Target, an SHS2 domain-containing protein from Desulfobacterales: MPYEVIDHTADTGIRVWAPTLPDLFAEACRALFEQITDLKQITETHAQTICVDGIDRTDLLINWLRACLLEWTANQALIQSAKIVEIRDTWLEARVFVRAFDPQKHPVFADIKAVTYHCANLSPTSDGWQGEVIFDL

Starting minibinder: GEREEYYFRDLLFYIRAFLKEYRKYARSRDRRDRADSIRRLYAIFRLILDAYGDYLEARAASQ

A model of the two together, with the target as the first chain:
Amino acid sequence: MPYEVIDHTADTGIRVWAPTLPDLFAEACRALFEQITDLKQITETHAQTICVDGIDRTDLLINWLRACLLEWTANQALIQSAKIVEIRDTWLEARVFVRAFDPQKHPVFADIKAVTYHCANLSPTSDGWQGEVIFDL
Amino acid sequence: GEREEYYFRDLLFYIRAFLKEYRKYARSRDRRDRADSIRRLYAIFRLILDAYGDYLEARAASQ
Repeated sequence: MPYEVIDHTADTGIRVWAPTLPDLFAEACRALFEQITDLKQITETHAQTICVDGIDRTDLLINWLRACLLEWTANQALIQSAKIVEIRDTWLEARVFVRAFDPQKHPVFADIKAVTYHCANLSPTSDGWQGEVIFDL
Repeated sequence: GEREEYYFRDLLFYIRAFLKEYRKYARSRDRRDRADSIRRLYAIFRLILDAYGDYLEARAASQ
């Protein structure tokens, strides 16, 4: 399993592993939306471009997840999957596959309020990358 | 404290997102795209207000 849920007092979070940085960012988005809804119920998506920047890789990961979460919180849209088109230390471009939320099809498991800097971590490992992010409910 | 800093960084992120969406709105000629941008601007503005409120509460609690 490429991620696990971590429990942090009244908040929740994810720990994500991937062999490449692009895969880690894509997996983190998937993990985020798996906390919100059942991804198997998300069909008939359309593609959208997201560009984000940050001051370093960890900030970039946080801002990436904030941009993804913004689709849910600001546009009532659900991201089924993401593909990182290009990523650098302080900038990325991605395609996300989204559709509008349908309360008759899509359960809401958790209404995540925000992505936090608390205990945020992104570091290389011997065989890839590991990231850790806490969400505020 | 740490929660105060967290909410302040959220606030800054949403302000930047609002400005980015406003620039998209200002450049758009398509009627549907403009309406969608206005809806998103409103939603982001609410997030700004919530983040600011949370920041003030966290700041008061840590003092």

The site on the target comprised a helical surface (N63, R66, A67, L70, T73, A74 and N75), neighboring strand residues (C51, D53, K113, A114, T116 and D136) and a loop (Y117, H118 and C119). From the starting binder's first helix, Y6 lay against target T116, R9 against Y117, and F13 across N63, R66 and A67. Binder D10 and R16 formed salt bridges with target R66 and D53, respectively. From the second helix, R40 rested on target N75 and A43 on A74.

Every structure and effect reported here came from computational prediction, not measurement. Each mutant was built on, and compared with, the best design so far, termed the incumbent.

The first mutant modeled was Y14E, and it appeared to impair binding. Y14, on the binder's first helix, had only grazed target L70, and the mutant could not be placed reliably on the target. A carboxylate may have been a poor neighbor for that nonpolar side chain, although so faint a contact explained little. Y14 was kept.

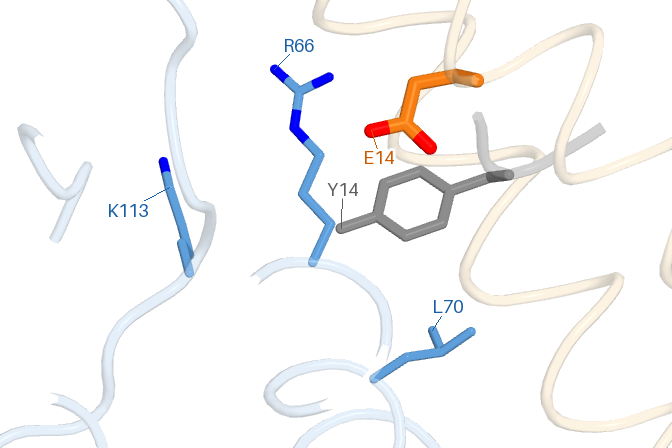
Y14E near target R66, L70 and K113, with the old side chain in gray, the new one in orange and target residues in blue. The close-ups each come from a single predicted structure, whose polar contacts are dashed; the text counts only contacts that most of the models share.

Swapping in D10V/F13N gave a weaker predicted binder. The changes removed the acid that had paired with target R66 and the ring that had covered target N63, R66 and A67, and no dependable binding mode emerged. Either loss could have been responsible, and both changes were discarded.

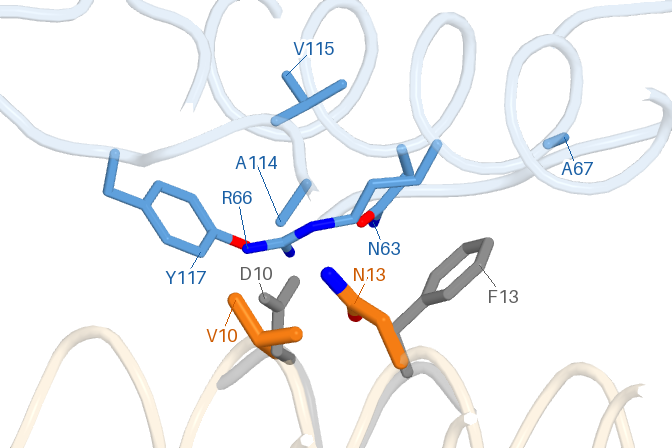
D10V/F13N laid onto the earlier design's pose, with target N63, R66, A67, A114, V115 and Y117.

R40F, in the binder's second helix, was expected to lower affinity. R40 had lain against target N75, whereas the position of the mutant on the target was uncertain. A rigid ring with no hydrogen-bonding groups plausibly suited this amide less well than a flexible, polar side chain. The incumbent stood.

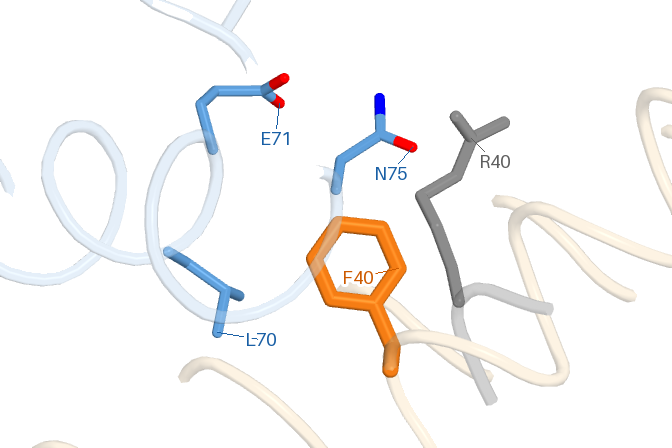
R40F laid onto the earlier design's pose, with target L70, E71 and N75.

Following L47H, the binder was predicted to hold the target more tightly. L47, on the second helix, had made only marginal contact with target L70 and T73. The histidine settled against T73 and formed a hydrogen bond with it. Elsewhere, binder R9 gained a salt bridge to target D59, while binder D54 came close to the like charge of target D136. The benefit may therefore have reflected a wider adjustment of the interface as well as the local bond. This mutant became the incumbent.

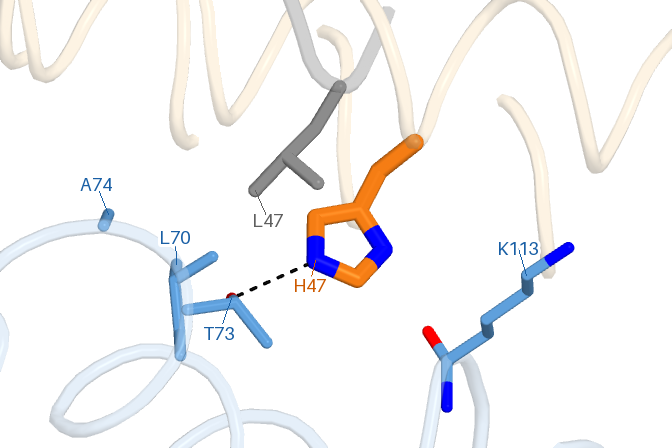
L47H with target L70, T73, A74 and K113.

Modeling of Y6D/D10L indicated enhanced binding. In the incumbent, Y6 had rested on target Y117 and D10 had paired with target R66. In the mutant, D6 took over the salt bridge to R66, lay against T116 and Y117, and hydrogen-bonded to the Y117 backbone, while L10 maintained contact with R66. In effect, the acid had moved one turn along the first helix, leaving a nonpolar side chain that could cover the arginine's aliphatic stem.

Binder R3 and Y7 also gained polar contacts with target D136, and binder K20 bonded to the backbone of target C51. Against this, binder R9 lost contact with target I55, R16 lost its salt bridge to target D53, and H47 no longer packed against target T73, although its hydrogen bond remained. Neither change could be credited alone, and both were carried forward.

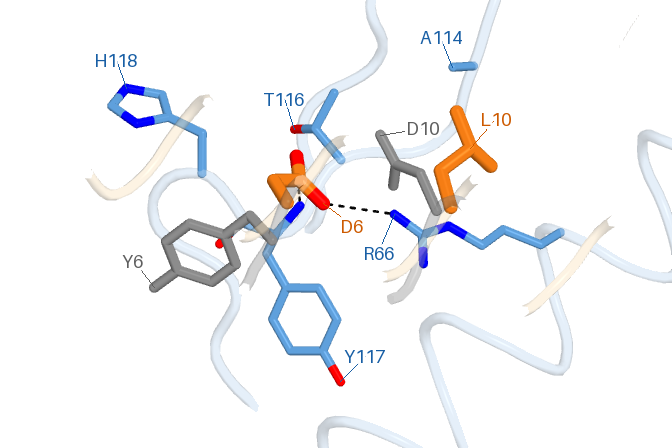
Y6D/D10L, with the old binder laid onto the new pose, beside target R66, A114, T116, Y117 and H118.

Introducing L10E/F13V left a much weaker predicted binder. L10 and F13 had both lain against target R66, with F13 also reaching A67. The mutant had no well-defined pose, even though glutamate could in principle pair with the arginine. Loss of nonpolar cover was a likely cause, but the two changes could not be separated. Neither was retained.

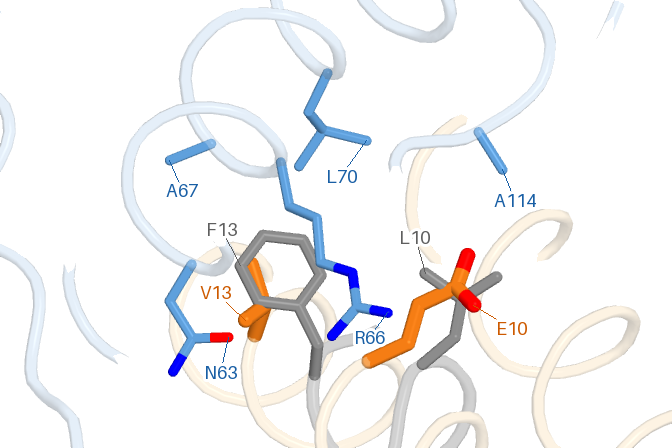
L10E/F13V with target N63, R66, A67, L70 and A114.

F13I/R16M was expected to lower affinity sharply, and the mutant could not be docked with confidence. R16, on the binder's first helix, had merely brushed target N63, whereas F13 had sat on target R66 and A67. Isoleucine preserved hydrophobicity but not the flat aromatic face, which may have mattered, although the loss of charge at position 16 could also have contributed. The incumbent was unchanged.

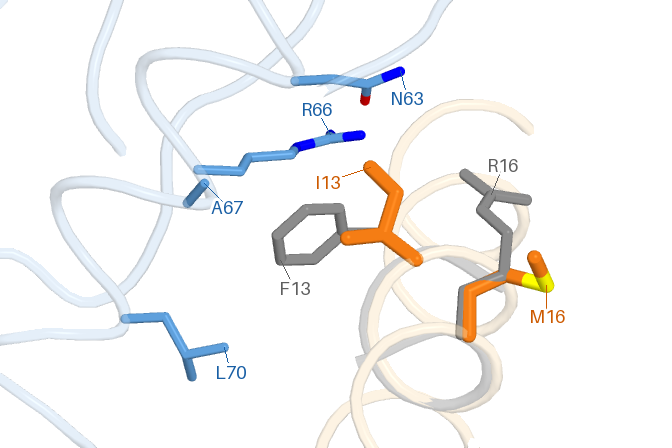
F13I/R16M laid onto the earlier design's pose, with target N63, R66, A67 and L70.

After F13W/H47Y, the computed binding was less tight. W13 kept the phenylalanine's contacts with target R66 and A67, extended to N63 and L70, and hydrogen-bonded to N63. Y47 lay against target T73 but lacked the histidine's hydrogen bond. Binder Y7 and I44 gained packing on target D136 and L70, respectively, while binder R9 lost a hydrogen bond to target Y117 and Y14 lost its packing on L70. The larger rings may have displaced their neighbors, but the contacts did not show which change was costly. Both were dropped.

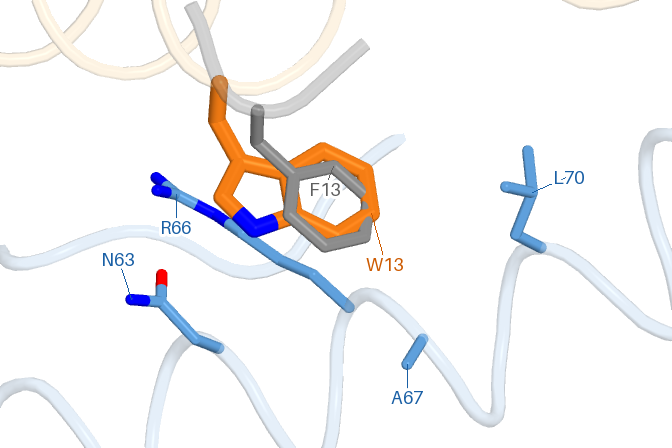
The F13W change with target N63, R66, A67 and L70.

When E21Y was modeled, binding appeared essentially unaffected. E21, on the first helix, had no persistent contact with the target, and the tyrosine only skimmed target E71. Binder I44 gained contact with target L70, while the links from binder R3 to target D136 and from binder K20 to target C51 disappeared. Position 21 seemed peripheral, and E21 was kept.

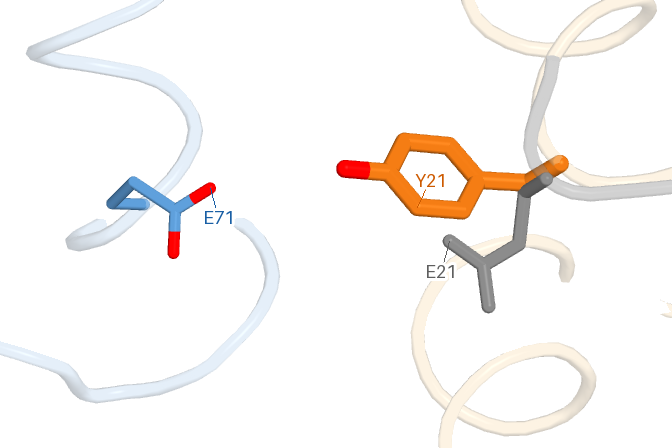
E21Y with target E71.

Substituting D6N produced a weaker predicted binder. The asparagine preserved the contact with target T116 and the hydrogen bond to the Y117 backbone, but it no longer packed on Y117, and the salt bridge to target R66 became a neutral hydrogen bond. Binder R3 also lost its pairing with target D136. Because the two side chains are nearly the same size, the comparison suggested that the negative charge itself mattered. D6 stayed.

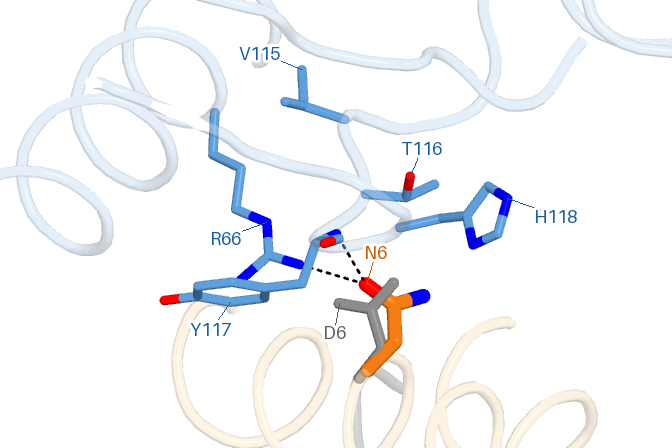
D6N with target R66, V115, T116, Y117 and H118.

F13A/R16K was expected to reduce affinity greatly. Alanine removed the ring that had covered target R66 and A67, while lysine conserved the charge of an arginine that had scarcely reached target N63. The prediction gave no trustworthy arrangement of the complex. The missing ring was the more plausible cause, although it was not tested alone, and the mutant was set aside.

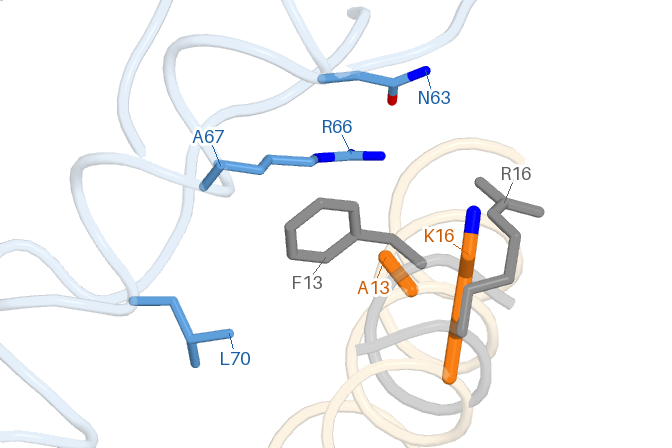
F13A/R16K with target N63, R66, A67 and L70.

Following L10V, the binder was predicted to bind far less tightly. The leucine's contact with target R66 gave way to a complex with no reliable pose. Valine is shorter, branches closer to the backbone and favors helices less, so it may have failed to reach R66 or to support the local structure. Nonpolar character alone appeared insufficient, and L10 was retained.

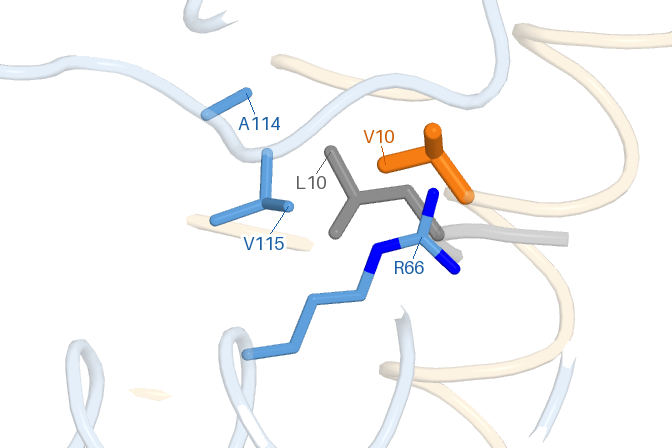
L10V with target R66, A114 and V115.

The modeled change R9W appeared to leave binding about the same. R9, on the first helix, had both lain against target Y117 and hydrogen-bonded to it, whereas tryptophan kept only the packing. Either the bond contributed little or contact between the rings compensated for it. With no clear gain, R9 remained.

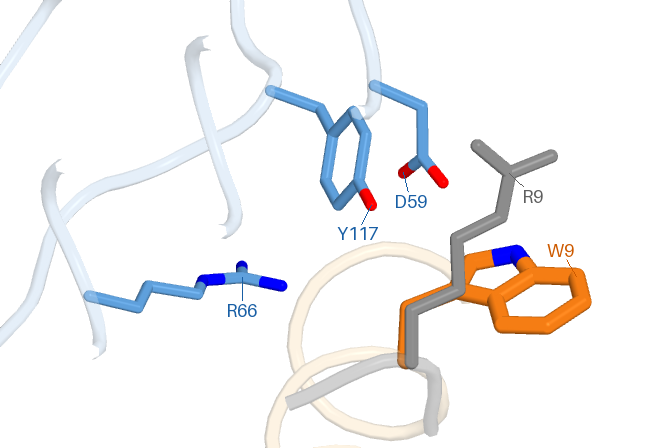
R9W with target D59, R66 and Y117.

Swapping in R40T/H47L yielded a stronger predicted binder. Where R40 had rested on target N75, the small, polar threonine formed a hydrogen bond with it. The restored L47 packed against target T73 in place of the histidine's hydrogen bond. The salt bridge from binder R3 to target D136 and the hydrogen bond from binder R9 to target Y117 were lost, suggesting that neither was essential. Since histidine had earlier outperformed leucine, the preference at position 47 may have depended on the rest of the interface, or T40 may have outweighed a cost there. The changes were not separated, and both entered the incumbent.

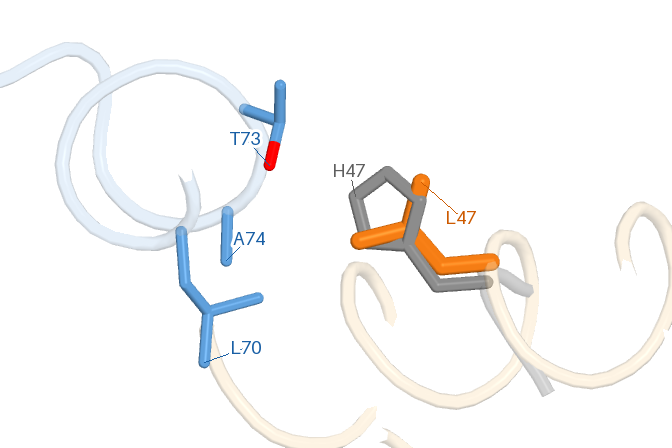
The H47L change with target L70, T73 and A74.

L10Y in the binder was expected to lower affinity substantially. The tyrosine still lay against target R66, as leucine had, and also reached target A114, so the contacts did not account for the decline. Together with L10V, the result suggested a narrow preference for leucine's size and shape. The change was rejected.

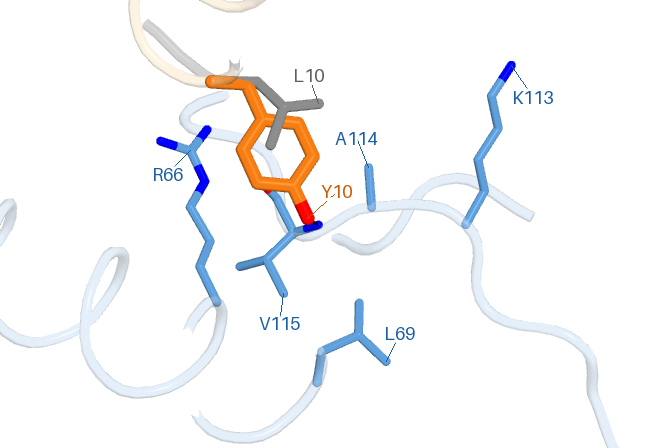
L10Y with target R66, L69, K113, A114 and V115.

With L10D/R16K, predicted binding was much weaker. D10 kept contact with target R66 and added a salt bridge to it, and K16 paired with target D53, which R16 had only just reached in the incumbent. These favorable-looking contacts did not explain the outcome. One possibility was that, with binder D6 already serving R66, another nearby acid introduced repulsion and removed nonpolar cover. Neither change was adopted.

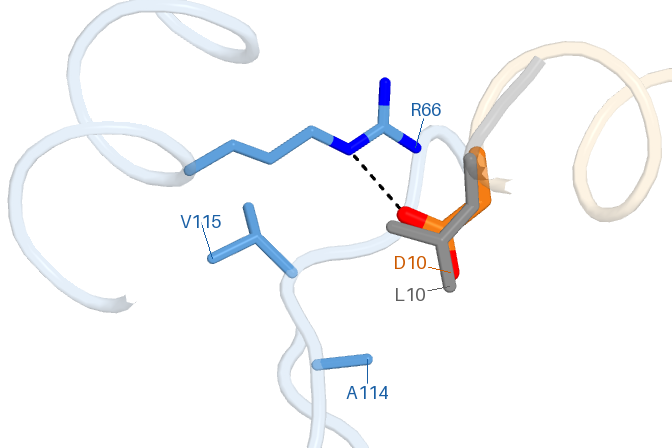
The L10D change with target R66, A114 and V115.

In the model, L10N/R16A appeared to impair binding severely. Asparagine made only glancing contact with target R66 and A114, where leucine had packed against R66, and alanine gave up the faint contact of R16 with target D53. Binder L47 gained contact with target A74, evidently without making up the difference. Poorer packing at position 10 was a plausible cause, although R16A may have shared in it. The incumbent was kept.

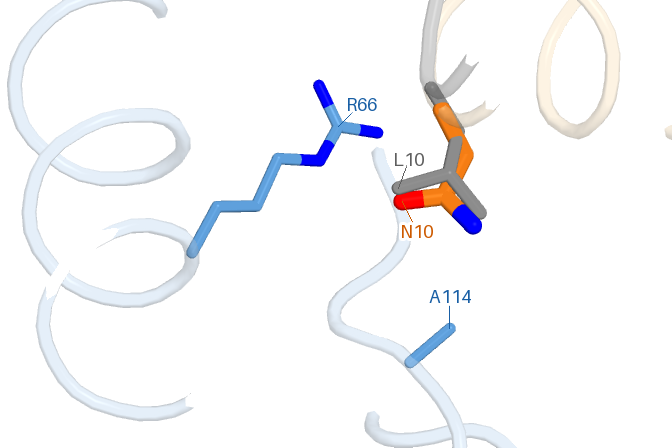
The L10N change with target R66 and A114.

Introducing Y14F/R16Q gave a weaker predicted binder. F14 lay against target L70 just as Y14 had, and Q16 had no steady contact in place of the arginine's slight one with target D53. These small differences did not clearly explain the result, which could have reflected loss of the tyrosine hydroxyl or of a positive charge near D53. Both changes were discarded.

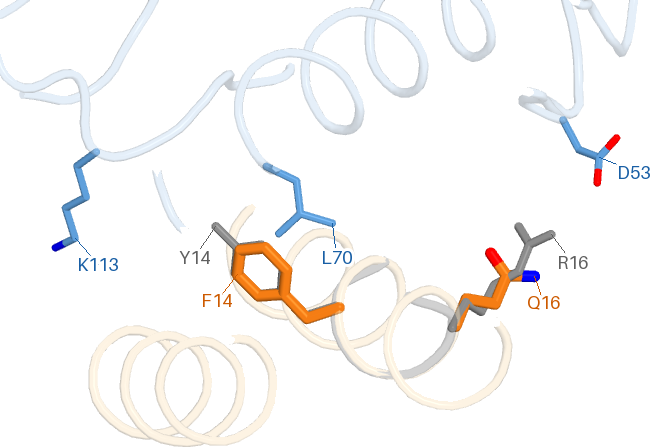
Y14F/R16Q with target D53, L70 and K113.

The best design overall was the incumbent established by R40T/H47L. With position 47 returned to leucine, it differed from the start by Y6D/D10L/R40T. Its predicted binding was far better than that of the starting design, and its interface was modeled with confidence.

Final sequence: GEREEDYFRLLLFYIRAFLKEYRKYARSRDRRDRADSIRTLYAIFRLILDAYGDYLEARAASQ

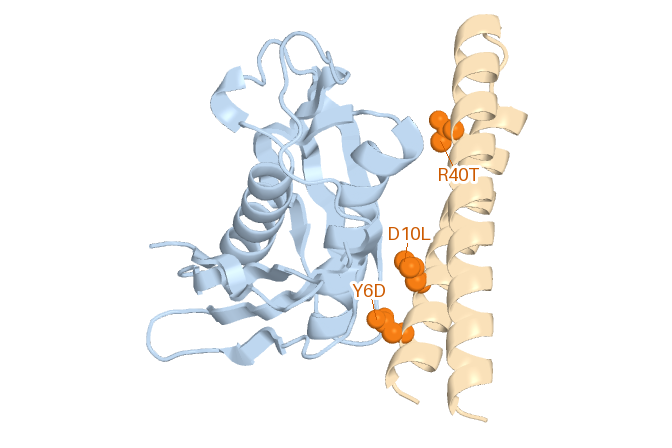
The final complex, with the target in pale blue, the binder in pale orange and the side chains that differ from the start as orange spheres.

Taken together, the predictions favored an interface built around target R66, using binder positions 6, 10 and 13. Position 6 preferred aspartate to its neutral amide, pairing with R66 while lying against target T116 and Y117 and bonding to the Y117 backbone. Position 10 favored leucine against R66. Position 13 appeared best served by phenylalanine over R66 and A67, although every replacement there came with a second change.

Around this center, the preferred design placed Y14 on target L70 and, from the second helix, a small hydrogen-bonding T40 at target N75, A43 on A74 and L47 on T73, where histidine had also been accommodated. Binder E2 hydrogen-bonded to target H118 and binder D54 formed a salt bridge with target K113, but neither was varied. Positions 9 and 21 each tolerated an aromatic residue without predicted gain.

The predictions argued against valine or tyrosine at position 10, an acid at 14 and phenylalanine at 40. Less directly, from paired changes, they disfavored replacing L10 with a polar or acidic residue, or replacing F13 or R16. Added contacts and salt bridges did not reliably improve predicted binding. What the models favored was a well-placed negative charge at target R66, with closely fitting nonpolar side chains beside it.